User: My target is the DNA repair protein RadC from Lactobacillaceae: MKKMAKRVSCVSVKLVKEGGFLYKDRVCDTSLSAYDLFAKIIEDKPDEHLIVACLNTKSEPVNVSIISIGSVTEAQVFARSVIRNALLSNSTSVIIAHNHPSGDPTPSKQDINFTKELKQACEYMRIRFFDHLIIGSSGKFISLREQREEIFI

My starting minibinder has 66 residues: SDREEELRYARHMLALAQRGRTELRRELAAVQRQGPSSGRDKQIRFLRQNLAGAALRIAKYRRVLQ

Predicted starting complex, target first:
């Protein structure tokens, strides 16, 4: 009886640099400095975008990446992607942001649930989850660390 | 050059913050004309906080451009 062999791929995994920009603050340690980090990337986007910034031990951003375009409601799927990018960056901290195209940065229940799920995942992996910004229009934003401090303790 | 890129970024961020401040001032004035409501005081605090943030960003990027 012939056994069917399984073809197994050999792969490598890495981050690919697709550009860059200069960040004036160098250190991303306040909601205002975090907003400036994300604002240029996320301004005027017509769809929801979820963006992660991976930080080194000095809280300096080493990269930013878009995790999702469109629906930002499937928390477990996106938590893995945030963690993956932090691990591939050898980063000890992350900050995330997403926009509400409506212009209203009020967090949804799904936003809160995602934030809690990501906090748990980060804690398990020894990654500091610094904040989750929700960006509206006209420079309006909410820092969940400031509004829901208990999630980040 | 890095200097030219820094100046372009600062001009962009200054314009963004100035437009945001203008819109936030208009929005605050509109909310202040409303009568008392359960959410009005909360909205005023939120808008004032973001206006203060805009002022700080404007000052920051003006300094870069000097």
């Amino acid at each position: 009886m012939k056994k069917m062999a399984k073809r197994v791929s050999c792969v490598s995994v890495k981050l690919v640099k697709e550009g860059g920009f200069l960040y004036k603050d160098r250190v991303c340690d306040t909601s205002l400095s975090a907003y400036d980090l994300f604002a240029k990337i996320i301004e005027d986007k017509p769809d929801e975008h979820l963006i992660v910034a991976c930080l080194n031990t000095k809280s300096e951003p080493v990269n930013v990446s878009i995790i999702s375009i469109g629906s930002v409601t499937e928390a477990q799927v996106f938590a893995r992607s945030v963690i993956r990018n932090a691990l591939l960056s050898n980063s000890t901290s992350v900050i995330i942001a997403h926009n509400h195209p409506s212009g209203d940065p009020t967090p949804s229940k799904q936003d809160i649930n995602f934030t809690k799920e990501l906090k748990q995942a980060c804690e398990y992996m020894r990654i500091r989850f610094f904040d989750h910004l929700i960006i509206g229009s006209s420079g309006k934003f909410i820092s969940l660390r400031e509004q829901r401090e208990e999630i980040f303790i | 050059s890095d200097r030219e890129e820094e100046l372009r970024y600062a001009r962009h961020m200054l314009a963004l913050a100035q437009r945001g401040r203008t819109e936030l001032r208009r929005e605050l004035a509109a909310v202040q004309r409303q009568g008392p409501s359960s959410g009005r005081d909360k909205q005023i605090r939120f808008l004032r906080q973001n206006l203060a943030g805009a002022a700080l960003r404007i000052a920051k990027y003006r300094r870069v451009l000097q």

Where does it sit?

Expert: Its two helices cover the target's helical residues L32, Y35, D36 and K40, loops around K24, E43 and S138, and strand residues K140 and F141. All structures and binding changes here are predictions rather than measurements. Each variant is compared with the template, the best binder so far.

User: Do the binder replacements L to M at position 16, G to Q at 20 and N to L at 50 leave binding unchanged?

Expert: No, predicted binding falls sharply, with no reliable placement. Leucine cannot make N50's hydrogen bond to the target's F141 backbone, but any of the three could be responsible.

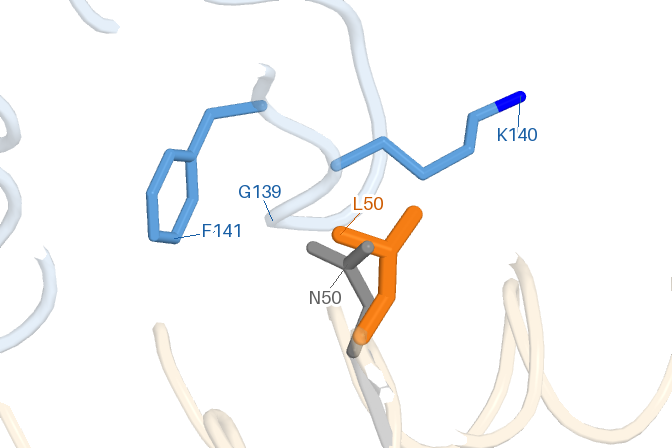
N to L at 50, overlaid on the template's pose, with the old side chain gray, the new orange, and target G139, K140 and F141 blue. Each close-up shows one of several predicted models, with close polar atoms joined by dashes; the discussion ignores those that don't recur across predictions.

User: Would L to K at position 16 with N to F at 50 make the binder better?

Expert: Probably, yes, and this becomes the template. L16 only grazes the target, whereas K16 forms salt bridges with its E43 and D44. F50 trades the backbone hydrogen bond for packing against target K140. Either replacement could supply the gain.

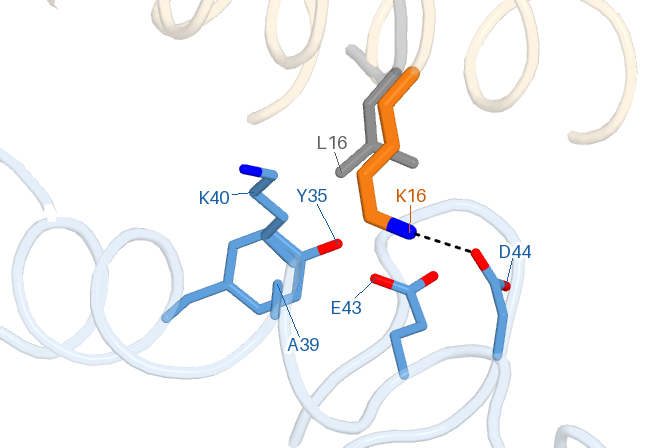
L to K at 16, beside target E43 and D44.

User: Would the variant with G to Q at position 53 be preferred over the template?

Expert: No; neither is predicted to bind better. Glycine makes little contact, while glutamine packs against target F141 and hydrogen-bonds to its backbone, without evident benefit.

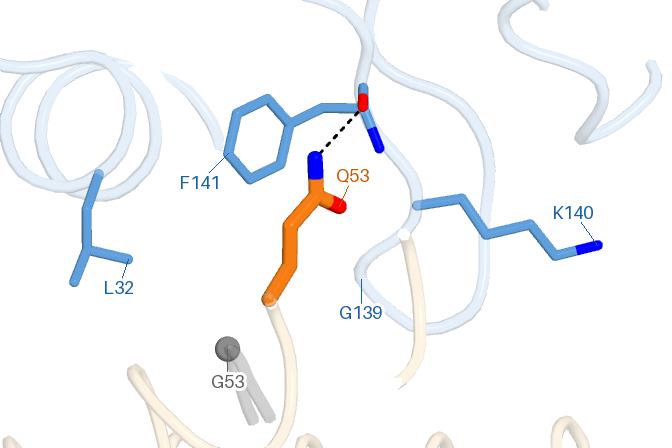
G to Q at 53, near target L32 and F141.

User: What is your verdict on G to Q at position 20: help, hindrance or neither?

Expert: Neither, really, as modelled. G20 just brushes target S138, while Q20 hydrogen-bonds to target Y35 and E43. Binder E5 and Y9 lose their bonds to the target's backbone, perhaps cancelling the gain.

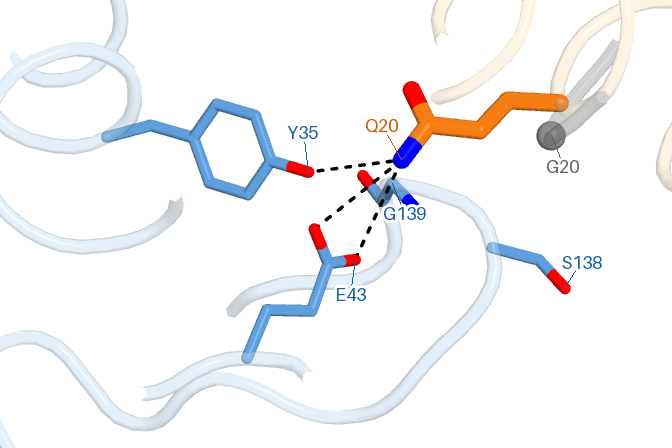
G to Q at 20, among target Y35, E43 and S138.

User: Do E to A at position 5 and K to R at 16 leave binding unchanged?

Expert: No, computed binding drops steeply, and no dependable pose emerges. Alanine cannot keep E5's hydrogen bond to the backbone of target L22, and arginine may fit the acidic loop differently.

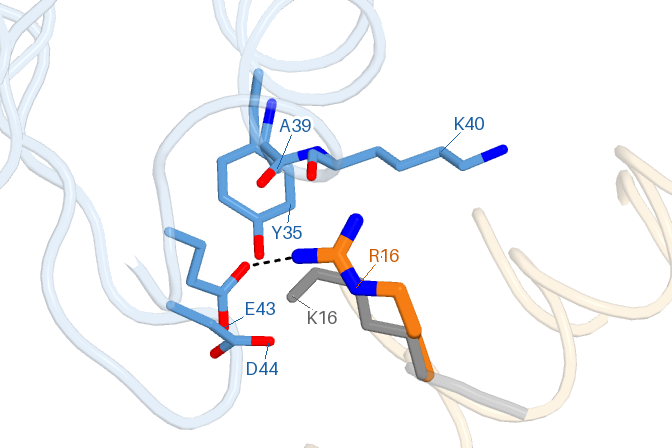
K to R at 16, beside target E43 and D44.

User: Would G to N at position 20 with K to N at 60 improve the binder?

Expert: Probably not; it looks far worse and cannot be placed confidently. Neutral asparagine gives up K60's salt bridges to target D25 and D36, a plausible but unisolated cause.

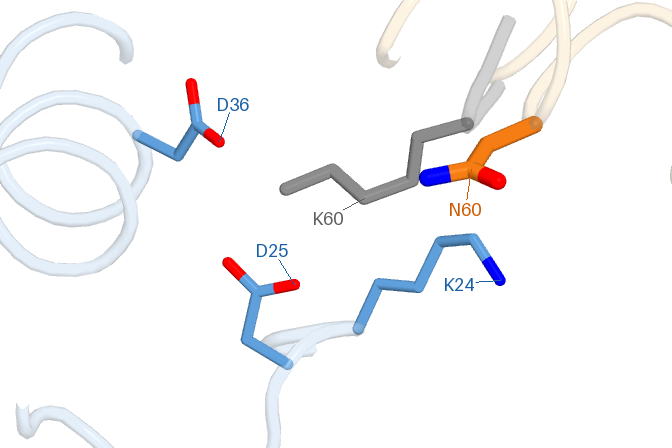
K to N at 60, near target D25 and D36.

User: Would K to R at position 60 alone be preferred?

Expert: No, the template is predicted to bind far better. Arginine keeps both salt bridges, though binder Y61 stops packing against target D36. The contacts hardly explain so large a loss, but charge alone seems insufficient here.

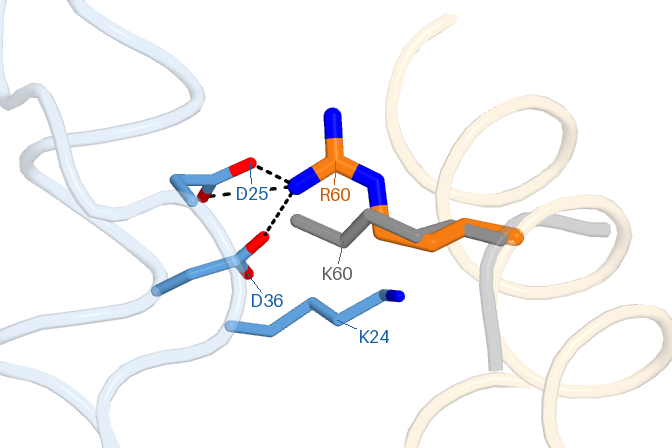
K to R at 60, near target K24, D25 and D36.

User: Is F to Y at position 50 a help, a hindrance or neither?

Expert: Neither, by prediction. Both rings rest against target K140, and tyrosine's added hydrogen bond to the target's F141 backbone brings no clear advantage.

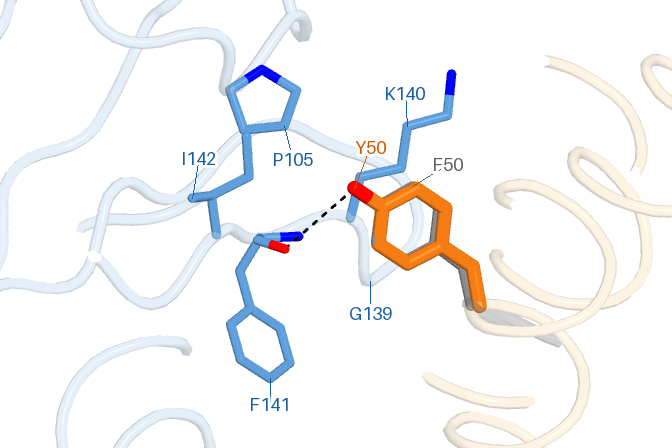
F to Y at 50, beside target K140 and F141.

User: Do E to F at position 6, M to H at 13 and Y to W at 61 leave binding unchanged?

Expert: No, predicted binding falls a long way, leaving the pose uncertain. M13 and Y61 both contact target D36, and tryptophan lacks the hydroxyl Y61 offers it, so disruption there may contribute.

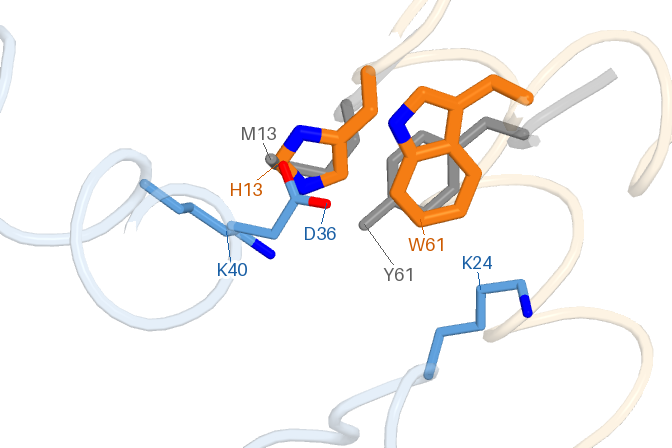
Y to W at 61 and M to H at 13, around target D36.

User: Would Y to I at position 9 with K to H at 60 make it better?

Expert: Probably not; it looks worse. Y9 bonds to the target's D36 backbone and lies against its K40, while I9 finds no lasting contact. H60 touches target K24 but forfeits both salt bridges.

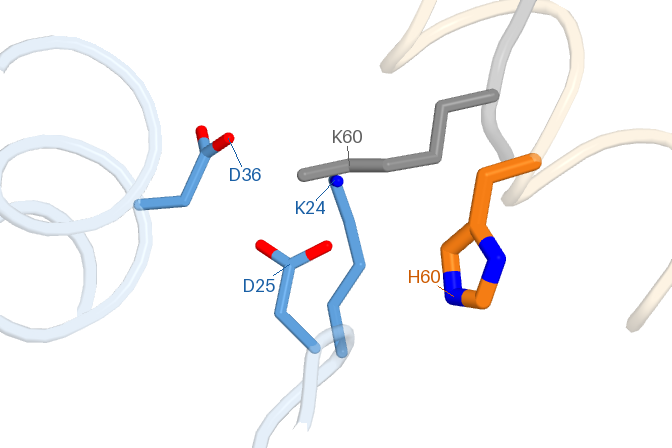
K to H at 60, near target K24, D25 and D36.

User: Would F to L at position 50 with R to H at 57 be preferred?

Expert: No, the template is expected to bind better. Position 50's packing shifts from target K140 to P105, and H57 hydrogen-bonds to target D36, where R57 packs. Binder D2 and E5 also release target L22, which may outweigh the new contacts.

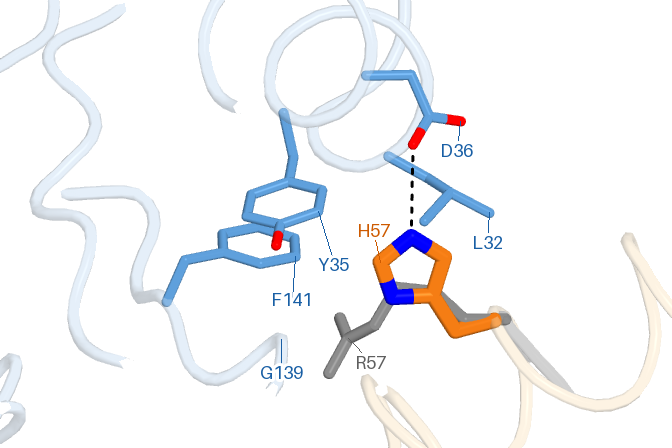
R to H at 57, near target Y35 and D36, with the template overlaid on the variant's pose.

User: What is your verdict on Y to L at position 9 with E to K at 27?

Expert: A large predicted hindrance, with no trustworthy pose. Leucine cannot form Y9's hydrogen bond, and K27 puts a like charge where E27 pairs with target K140. Both may hurt.

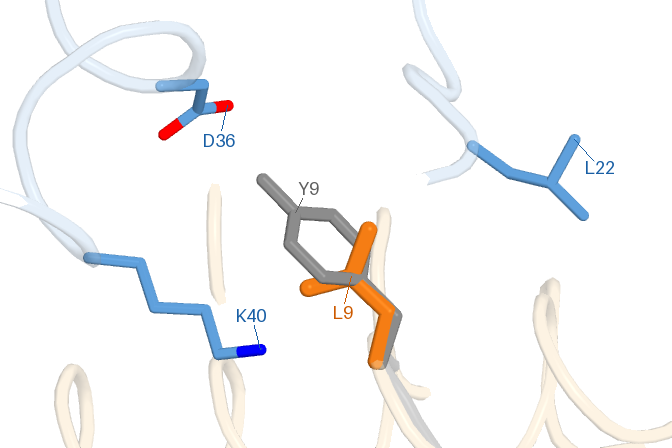
Y to L at 9, overlaid on the template's pose near target D36 and K40.

User: Does E to L at position 6 leave binding unchanged?

Expert: No, predicted binding goes up, making this the template. E6 only skims target L22 and K24, whereas leucine nestles against K24, presumably along its hydrocarbon stem.

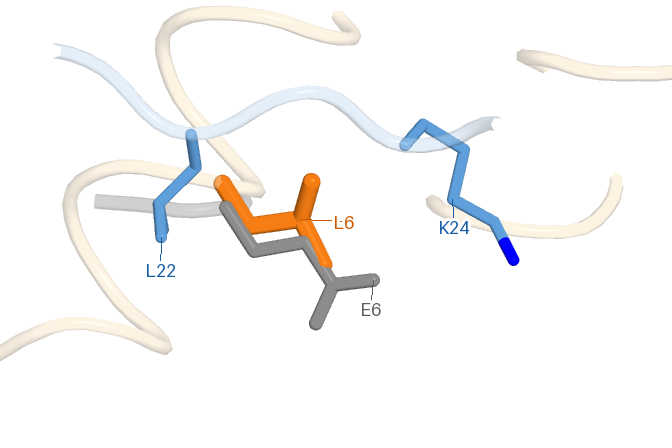
E to L at 6, beside target L22 and K24.

User: Would L to E at position 6, E to Q at 23 and V to W at 64 make it better?

Expert: Probably, yes, and all three carry forward. The restored E6 now packs against target K24 and forms a salt bridge with it. W64 covers target K24 and D25, where valine reaches only K24, and Q23 retains the contact with target S138. Fuller enclosure of K24 may explain the gain, but no replacement is isolated.

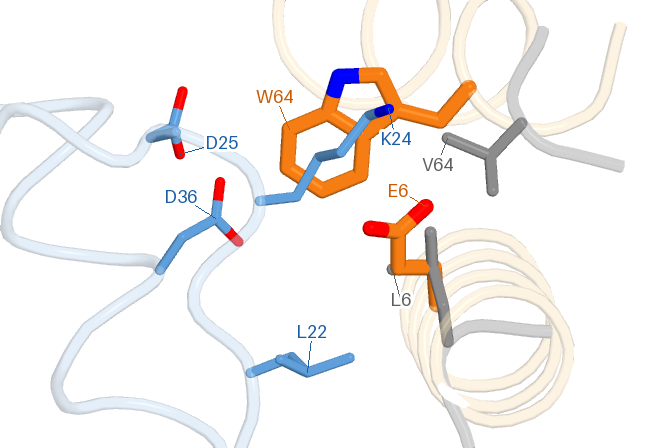
L to E at 6 and V to W at 64, around target K24 and D25.

User: Would G to Q at position 20 be preferred on this template?

Expert: No, the template binds better in the prediction. Glutamine again reaches target Y35 and E43, which glycine cannot, but binder Y9 loses a hydrogen bond to target D36. Filling this gap may disturb contacts elsewhere.

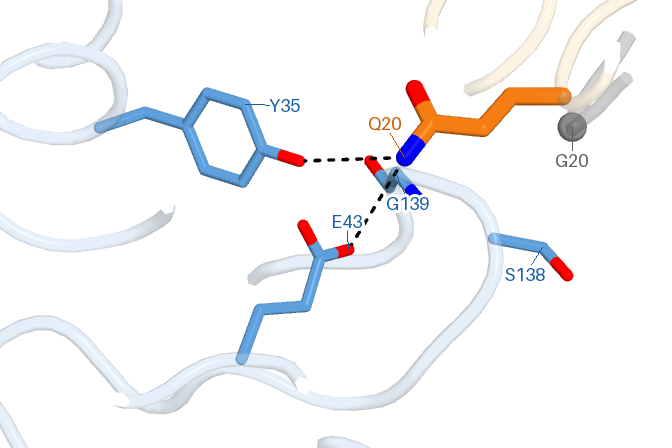
G to Q at 20, among target Y35, E43 and S138.

User: Is G to Q at position 20 plus K to R at 60 a help, a hindrance or neither?

Expert: A severe hindrance, as computed. Q20 bonds to target E43 and R60 keeps the salt bridges, but binder E6, Y9 and Q23 each lose a contact. Both replacements also fare worse separately, arginine on an earlier template.

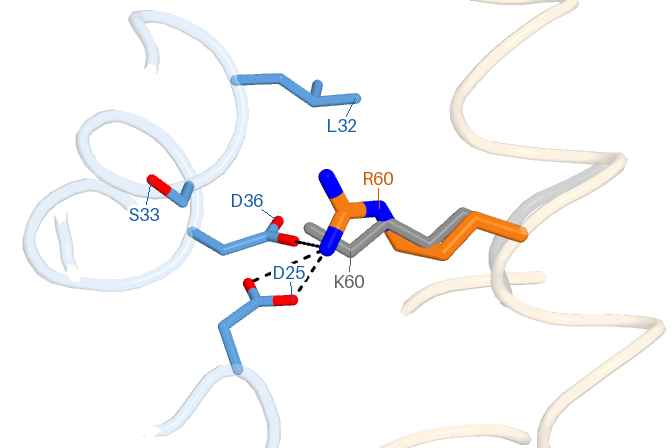
K to R at 60, near target D25, L32 and D36.

User: Do E to R at position 5, E to F at 6 and F to E at 50 leave binding unchanged?

Expert: No, modelled binding plunges, and no convincing pose appears. Likely costs include E5's bond to target L22, E6's salt bridge to target K24, and F50's packing against target P105 and K140.

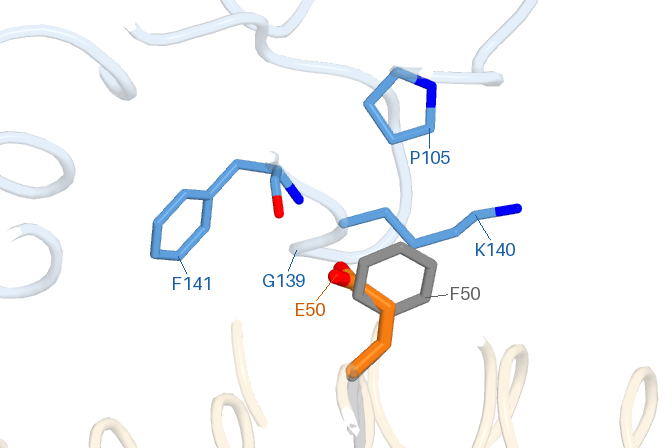
F to E at 50, overlaid on the template's pose near target P105 and K140.

User: Which design comes out best?

Expert: The one carrying K16, Q23, F50 and W64, predicted to bind far better than the start, with a confident interface: SDREEELRYARHMLAKAQRGRTQLRRELAAVQRQGPSSGRDKQIRFLRQFLAGAALRIAKYRRWLQ

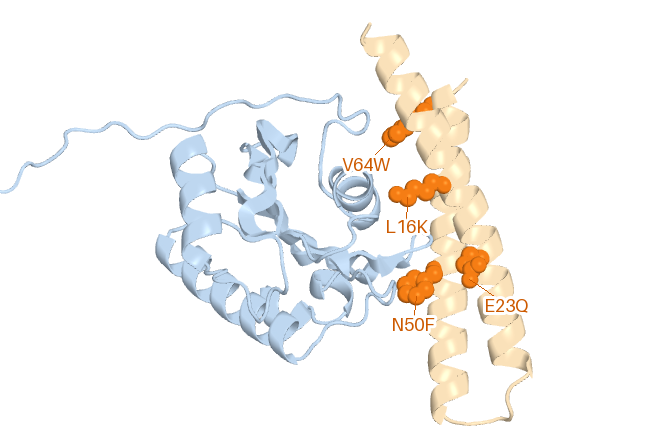
The whole complex, with the target pale blue, the binder pale orange and side chains differing from the start as orange spheres.

User: What does this target want from a binder?

Expert: The predictions favor complementary charges: binder K16 for target E43 and D44, binder E27 for target K140, and specifically lysine at 60 for target D25 and D36. They favor keeping binder Y9 and Y61 to hydrogen-bond with target D36, and binder E5 for the target's L22 backbone. Phenylalanine or tyrosine at 50 suits the target's strand, while its K24 is served by leucine at 6, or by glutamate there alongside Q23 and W64.

They disfavor arginine at 60 and combinations that remove those salt bridges or tyrosines. Extra hydrogen bonds are no guarantee: glutamine looks neutral at 53, and neutral or harmful at 20.